An arginine stood out at the binding site of the target, a bacterial four-helix bundle protein, because loops from both chains of the starting antibody Fv met it with backbone hydrogen bonds. All structures and outcomes described here were computed, and none was checked by experiment.

Target: MRTEKSIVYKKAFDFSVRIVNLHKYLSDEKREYTLGKQVLRSGTSIGANIREGLEGQSRKDFVAKLSIALKEAAETEYWLELLNATEILEERIAKSLLTDVKEIIEILNSIIKTTRNSVDSK

Starting Fv: VH: EVQLVQSGAEVKKPGESLKISCKGSGYSFSYYYIGWVRQMPGKGLEWMGYIYPYNSETRYSEKFKVQVTISADKSISTAYLQWSSLKASDTAMYYCARAKKSLYPPSAFDVWGQGTLVTVSS VL: DIVMTQTPLSLSVTPGQPASISCRSSQSVTFSSRYNLLHWYLQKPGQSPQLLIYEASNRFSGVPDRFSGSGSGTDFTLKISRVEAEDVGVYYCMQSLQEPLTFGQGTKVEIK

Predicted starting complex, target first:
């Protein structure tokens, strides 16, 4: 499957770039290593799992990988909300990143639902 | 390639309405801020406002807030700048520009439209 | 509003010679010790602005390495190591830390 045609993969990759830069900021400027590690892992895993699903051989494997990506996105949302609520992360940055991850969550939910309905209707 | 293509030059009379357009191509239009910048004849650059097309979140410079409306139609990758009633003082070049992704958005404008010259005279 | 002040406003340079443009902000445009939200544009005659330097010191893709940016806080500099004929135009700094986004008044660079 071609990753260049996947809108959600492109968005997840762009989001991962922002998360890497967020991790650098949290480490260098905030000395926040613990929560920085958590958001780095979960945030970059979204795109990684989507890519694994796109390279999969079956619809079952595809849905399984996208479901893992969805779980990672939800965890990332939690870390971003926590960083903002504790004032470690400025609201302008947090709101922008939360918008990105919520959008990815919506797209993943839609893809998973559509793929499951397609299987059932056959 | 990434491009912003603006609508053609306009010659108008005071009191007329106008809507100029900025069409993006070669990238995921909805997920980049689009700013509008005015350049009056012989003058420098002035930021008017921006829009995030995904959710239509719009911000204005106070100078322009009641004078113009910024909007977008993400289904056709197009942003708009419009006046309900033009004044002679609206005579200027108007640019649209895409903000690059960064940790602290919006950031620098990395892609600019060719500009739309608006001339308002009686 | 953050006022951006450029000096000089006009600069006439012999081809091959260096040029330096200063941009000073009325308050700090440093987000953190790493992130200076100060950007440089060139508007060539009859053209749209184009991005040269973003975040004080990063050259945008395709920009020749004779362009460099430096500075932090309130004081920023754009340098051209050897001015060429294609470098003529008006140079603008812009800050993106605080709304409204604001530009300097511009520095016109001409070949002598």
């Amino acid at each position: 499957m071609r990753t260049e045609k996947s809108i959600v993969y492109k968005k997840a990759f762009d989001f991962s770039v922002r998360i890497v830069n967020l991790h650098k900021y949290l480490s260098d400027e905030k000395r926040e290593y613990t929560l920085g590690k958590q958001v780095l892992r979960s945030g970059t895993s979204i795109g990684a799992n989507i890519r694994e699903g796109l390279e999969g051989q079956s619809r079952k494997d595809f849905v399984a990988k996208l479901s893992i990506a969805l779980k990672e996105a939800a965890e990332t949302e939690y870390w971003l909300e926590l960083l903002n609520a504790t004032e470690i992360l400025e609201e302008r940055i947090a709101k922008s990143l939360l918008t990105d991850v919520k959008e990815i969550i919506e797209i993943l939910n839609s893809i998973i639902k559509t793929t499951r309905n397609s299987v059932d209707s056959k | 390639e990434v491009q912003l293509v603006q609508s053609g030059a306009e010659v108008k009379k005071p009191g007329e309405s106008l809507k100029i357009s900025c069409k993006g191509s070669g990238y995921s239009f909805s997920y980049y801020y689009i700013g509008w910048v005015r350049q009056m004849p012989g003058k420098g650059l002035e930021w008017m406002g921006y829009i995030y097309p995904y959710n239509s979140e719009t911000r204005y410079s106070e100078k322009f807030k009641v004078q113009v409306t910024i909007s977008a139609d993400k289904s056709i990758s197009t942003a708009y700048l419009q006046w309900s009633s033009l004044k002679a003082s609206d005579t200027a070049m108007y640019y649209c520009a895409r903000a690059k992704k960064s940790l602290y958005p919006p950031s620098a404008f990395d892609v600019w439209g060719q500009g739309t010259l608006v001339t308002v005279s009686s | 509003d953050i006022v951006m002040t450029q000096t000089p406003l006009s600069l006439s340079v012999t081809p091959g010679q260096p040029a330096s443009i200063s941009c000073r902000s009325s308050q700090s445009v440093t987000f953190s010790s790493r992130y200076n939200l100060l950007h440089w544009y060139l508007q060539k005659p009859g053209q749209s602005p184009q991005l040269l330097i973003y975040e004080a010191s990063n050259r945008f893709s395709g920009v020749p390495d004779r362009f460099s940016g430096s500075g932090s806080g309130t004081d920023f500099t754009l340098k051209i190591s050897r001015v060429e004929a294609e470098d003529v135009g008006v140079y603008y700094c812009m800050q993106s830390l605080q709304e409204p986004l604001t530009f300097g008044q511009g520095t016109k660079v001409e070949i002598k």

Binder residues carry H: (heavy) or L: (light) and are numbered sequentially along each chain; unprefixed residues belong to the target. The parent sequence means the best design at that point.

## Variant 1

Histidine was placed in CDR-L1 in place of L:Ser32, which rested against Glu29. The predicted verdict was strongly detrimental. No reliable pose emerged; the ring may have been too bulky for this spot.

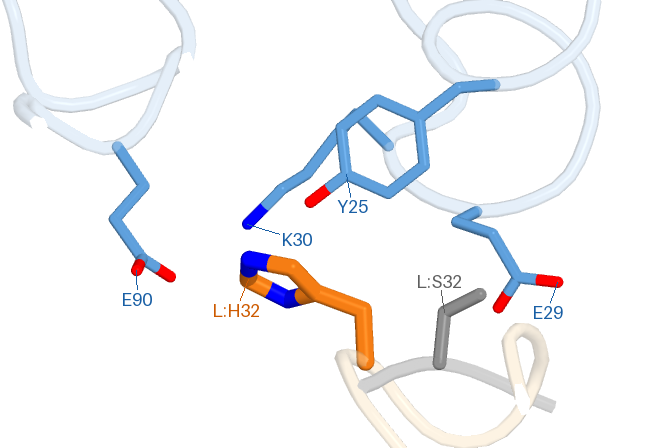
Histidine (orange) in place of L:Ser32 (gray), overlaid on the parent pose, with target residues Tyr25, Glu29, Lys30 and Glu90 (blue). Dashes in these pictures mark polar contacts in a single prediction; the discussion ignores those that don't recur across predictions.

## Variant 2

Valine stood in place of H:Pro106, a CDR-H3 residue that grazed Arg92. Predicted binding was down. The complex could not be modelled confidently. Proline restricts the backbone, so its value may have lain in shaping the loop.

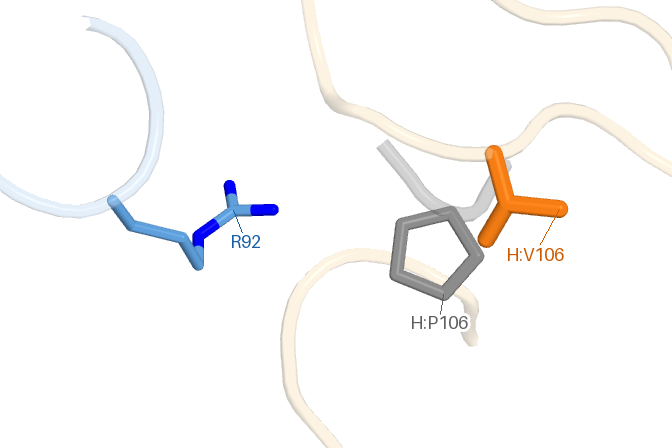
Valine in place of H:Pro106, with Arg92.

## Variant 3

Histidine was tried in place of L:Arg34, which formed a salt bridge from CDR-L1 to Asp28. The modelled complex was about as tight as with the parent sequence, which was retained. Histidine only brushed Asp28, suggesting that the bridge contributed little.

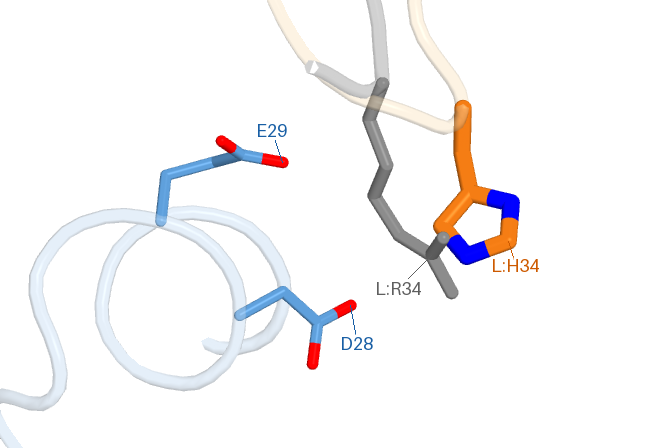
Histidine in place of L:Arg34, with Asp28 and Glu29.

## Variant 4

Threonine stood in place of H:Ser30, a CDR-H1 residue without steady target contact. The substitution was predicted to be beneficial and entered the parent sequence. Threonine hydrogen-bonded to Glu103, while H:Tyr31 shifted its packing from Glu103 to Asp14. The added methyl group may have helped orient the hydroxyl.

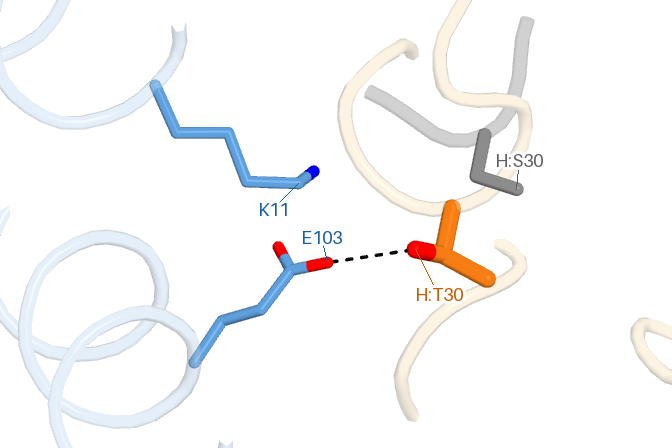
Threonine in place of H:Ser30, with Lys11 and Glu103.

## Variant 5

CDR-H3 received valine in place of H:Leu103, which nestled against Leu22, Tyr25 and Ile93. Predicted binding fell sharply. No dependable pose was found, but the shorter, beta-branched valine probably could not fill this hydrophobic patch.

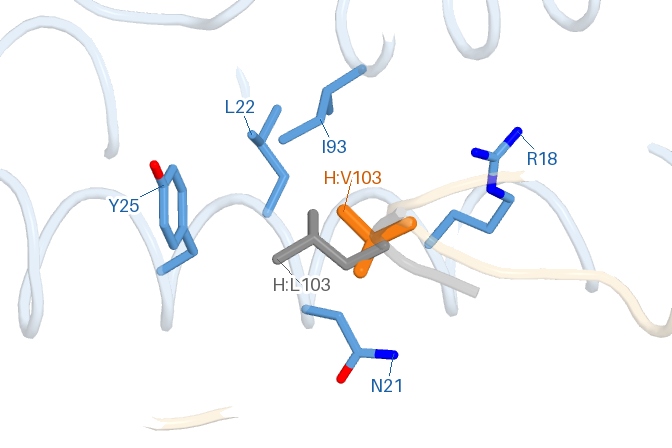
Valine in place of H:Leu103, overlaid on the parent pose, with Leu22, Tyr25 and Ile93.

## Variant 6

Tryptophan was tried in place of L:Ser96 in CDR-L3, which made a backbone hydrogen bond to Arg92. The complex was expected to be far looser than with the parent sequence. Its geometry was uncertain; the large indole may have crowded the loops around Arg92.

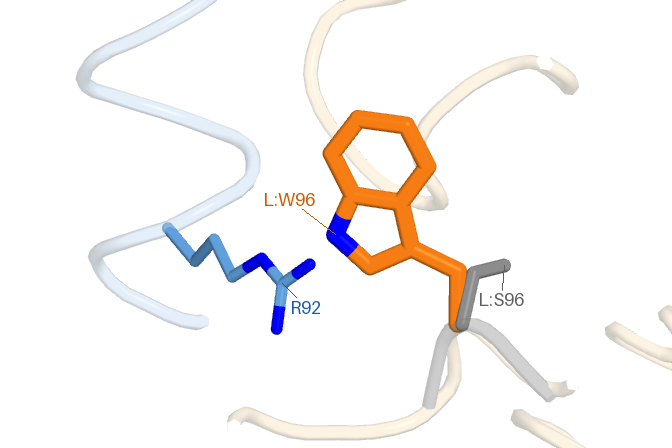
Tryptophan in place of L:Ser96, overlaid on the parent pose, with Arg92.

## Variant 7

Lysine stood in place of L:Tyr35, a CDR-L1 residue in marginal contact with Asn21. The computed effect was strongly detrimental. No trustworthy pose resulted, and so faint a contact did not explain the loss. The ring may have supported neighbouring loops.

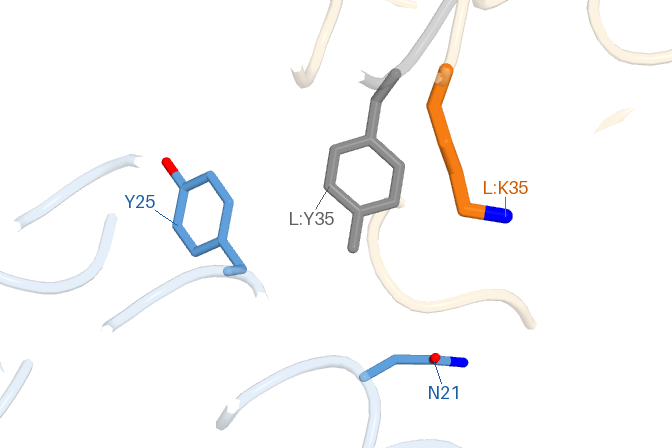
Lysine in place of L:Tyr35, with Asn21 and Tyr25.

## Variant 8

CDR-L3 received glutamate in place of L:Leu97, which made a backbone hydrogen bond to Arg92. The prediction was for weaker binding. That bond persisted, implicating the side chain, whose negative charge may have been repelled by Glu90.

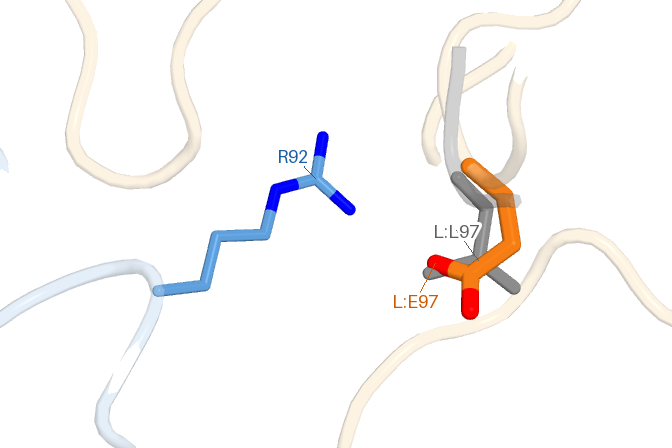
Glutamate in place of L:Leu97, with Arg92.

## Variant 9

Lysine was tried in place of H:Tyr31 in CDR-H1, which lay against Asp14 and Asp100 and hydrogen-bonded to the latter. The modelled complex was looser than with the parent sequence. Lysine touched Glu103 instead, forming no salt bridge. Elsewhere, H:Leu103 lost Leu22, although H:Glu57 gained packing with Lys95 and L:Ser32 a hydrogen bond to Glu29. Despite its acidity, this patch apparently preferred a broad ring to a flexible cation.

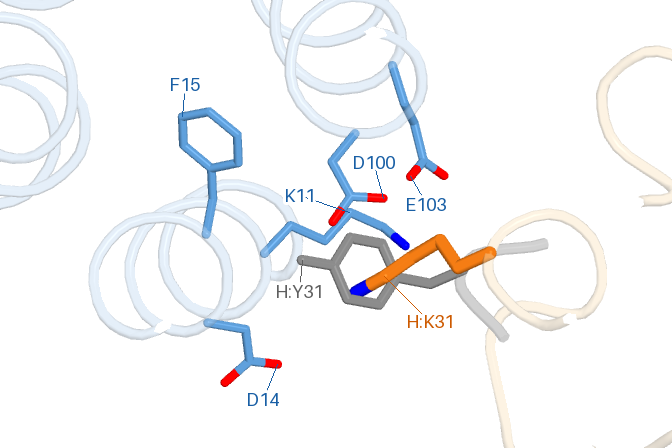
Lysine in place of H:Tyr31, with Asp14, Asp100 and Glu103.

## Variant 10

Arginine stood in place of L:Leu97, whose contact was the backbone hydrogen bond to Arg92. The predicted verdict was beneficial, and the substitution was carried forward. Arginine formed a salt bridge with Glu90, while H:Leu103 lost its packing against Ile93. Complementing the charge of Glu90 probably explained both this gain and the loss with glutamate.

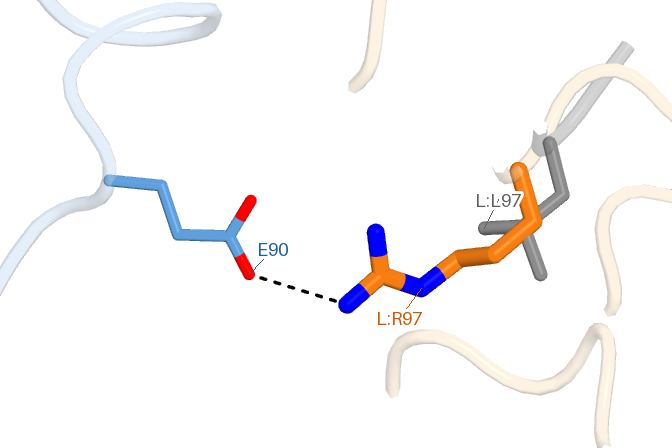
Arginine in place of L:Leu97, with Glu90.

## Variant 11

CDR-H3 received alanine in place of H:Tyr104, which hydrogen-bonded to Glu90 and leaned on Arg92 and Ile93. Computed binding went down. Alanine kept only the Ile93 contact, and L:Arg97 now sat close to the similarly charged Arg92. Losing the ring and its hydroxyl probably left this region underfilled and short of a polar partner.

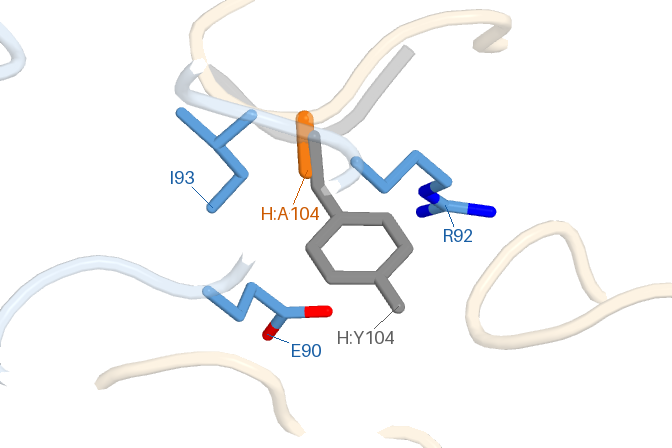
Alanine in place of H:Tyr104, with Glu90, Arg92 and Ile93.

## Variant 12

Lysine was tried in place of H:Tyr54 in CDR-H2, which covered Thr99 and Glu103 and hydrogen-bonded to Glu106. The complex was predicted to be much looser than with the parent sequence. Lysine retained Glu103 and formed a salt bridge with Glu106, but lost Thr99. The charge pair apparently could not replace aromatic packing, and nearby Lys102 may have added repulsion.

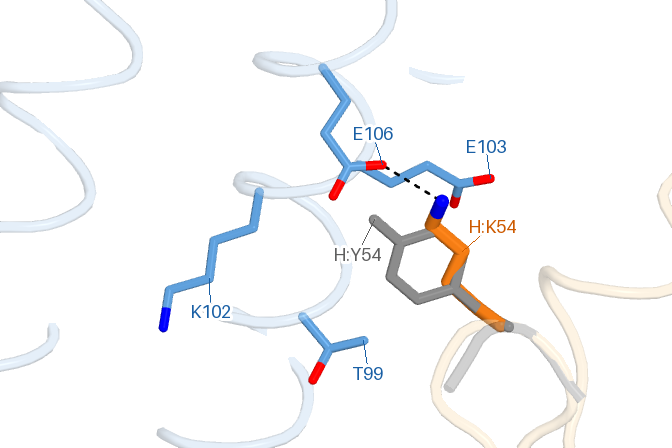
Lysine in place of H:Tyr54, with Thr99, Lys102, Glu103 and Glu106.

## Variant 13

Phenylalanine in place of H:Tyr104 removed the hydroxyl that bonded to Glu90, leaving the ring that met Arg92 and Ile93. The computed effect was detrimental. Ring packing survived, and new packing appeared between H:Glu57 and Lys95 and between H:Leu103 and Asn21. The missing hydrogen bond was therefore the likely cause.

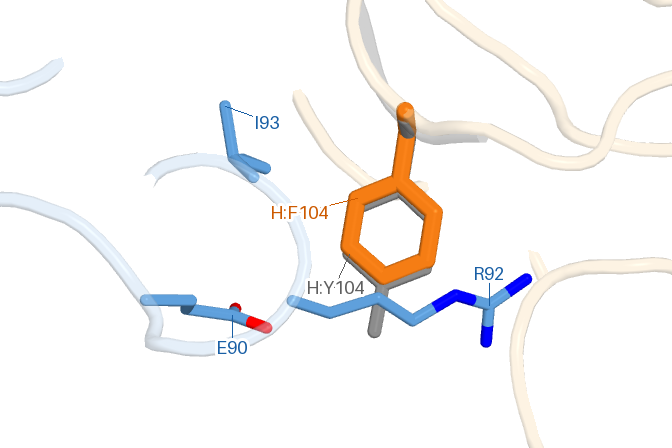
Phenylalanine in place of H:Tyr104, with Glu90, Arg92 and Ile93.

## Variant 14

Tryptophan stood in place of H:Tyr31, which contacted Asp14 and Asp100. Predicted binding rose sharply, and this variant became the parent sequence. Tryptophan spread across Lys11, Asp14, Asp100, Glu103 and Ile104, hydrogen-bonding to Asp14 rather than Asp100; H:Leu103 also gained contact with Asn21. The larger indole probably spanned the neighbouring helices more fully while still offering a hydrogen-bond donor.

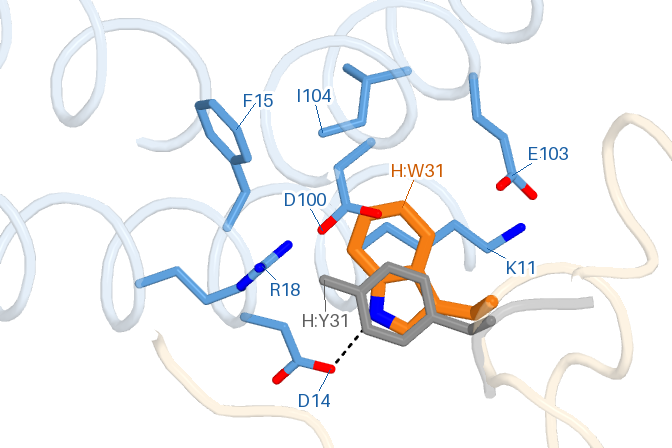
Tryptophan in place of H:Tyr31, with Lys11, Asp14, Asp100, Glu103 and Ile104.

## Variant 15

CDR-L1 received isoleucine in place of L:Phe31, which pressed against Tyr25, Glu90 and Ile93. The complex was expected to be looser than with the parent sequence. Isoleucine made no lasting contact, probably lacking the ring's reach and flat face. Nearby, L:Tyr35 replaced L:Ser32 against Tyr25, H:Leu103 lost Asn21, and L:Arg34 no longer lay close to Lys24.

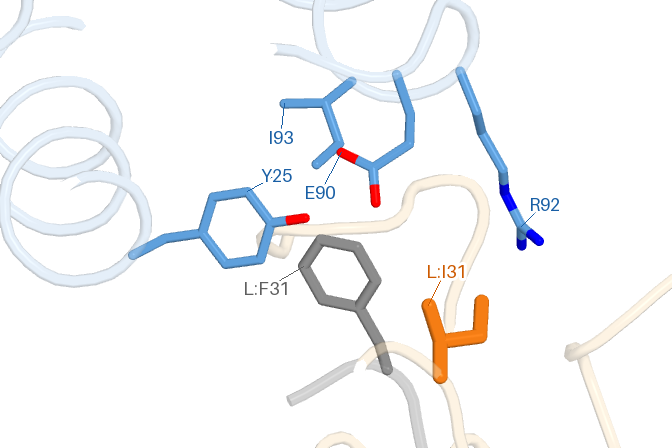
Isoleucine in place of L:Phe31, with Tyr25, Glu90 and Ile93.

## Variant 16

Glutamine was tried in place of H:Tyr54, which by then lay along Thr99, Glu103 and Glu106 and hydrogen-bonded to the last. The predicted verdict was detrimental. Glutamine kept Thr99 and Glu103 but lost Glu106. Together with the lysine result, this suggested that tyrosine served by combining packing with polar reach.

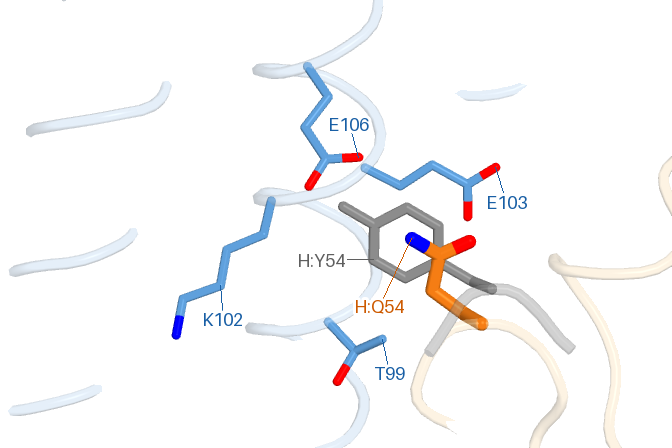
Glutamine in place of H:Tyr54, with Thr99, Glu103 and Glu106.

## Variant 17

Aspartate stood in place of H:Tyr104, which now hydrogen-bonded to Glu90 and Arg92 while resting on Arg92 and Ile93. Modelled binding was down. Aspartate formed a salt bridge with Arg92 and still touched Ile93, and H:Pro105 gained contact with Arg18. These apparently did not offset losing the ring and the bond to Glu90.

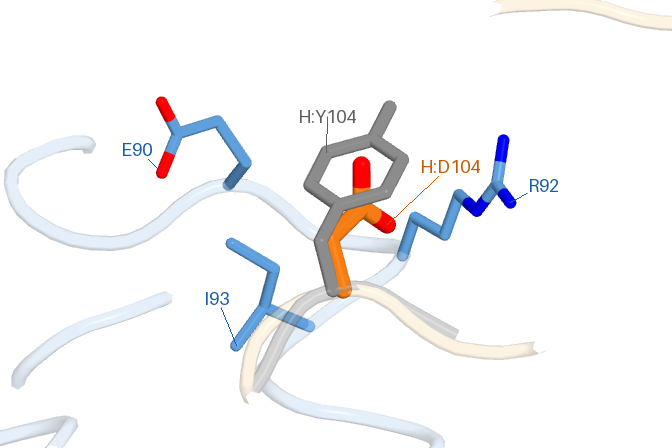
Aspartate in place of H:Tyr104, with Glu90, Arg92 and Ile93.

## Resulting design

The best design was variant 14, carrying threonine in place of H:Ser30, tryptophan in place of H:Tyr31 and arginine in place of L:Leu97. Its interface was modelled confidently, and it was predicted to bind far better than the starting Fv.

Final Fv: VH: EVQLVQSGAEVKKPGESLKISCKGSGYSFTWYYIGWVRQMPGKGLEWMGYIYPYNSETRYSEKFKVQVTISADKSISTAYLQWSSLKASDTAMYYCARAKKSLYPPSAFDVWGQGTLVTVSS VL: DIVMTQTPLSLSVTPGQPASISCRSSQSVTFSSRYNLLHWYLQKPGQSPQLLIYEASNRFSGVPDRFSGSGSGTDFTLKISRVEAEDVGVYYCMQSRQEPLTFGQGTKVEIK

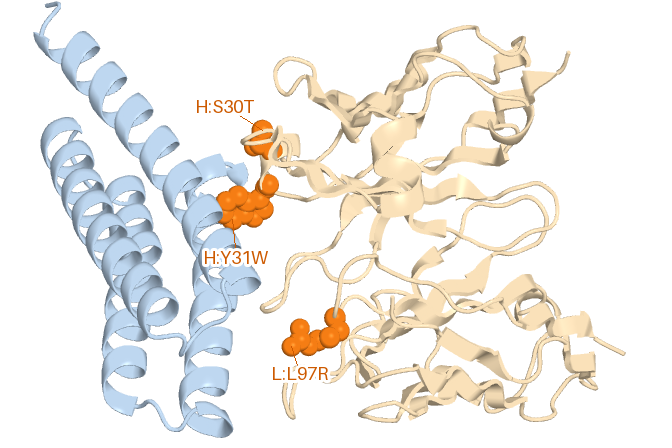
The final complex, with the target pale blue, the binder pale orange and side chains differing from the start as orange spheres.

## Preferences of the target

The predictions favored aromatic side chains able to hydrogen-bond: tryptophan at H:31 between Asp14 and Asp100, tyrosine at H:54 reaching Glu106, and tyrosine at H:104 across Glu90, Arg92 and Ile93. Around Tyr25 they favored hydrophobic groups with sufficient reach, namely H:Leu103 and L:Phe31. Threonine at H:30 suited Glu103, and a positive side chain at L:97 suited Glu90, whereas the salt bridge from L:Arg34 appeared dispensable.

The predictions weighed against bulky rings at L:32 and L:96, an acid at L:97, and the tested replacements of H:Pro106 and L:Tyr35, although those residues scarcely met the target. They also disfavored trading a well-packed tyrosine for a charged residue, even when a salt bridge formed.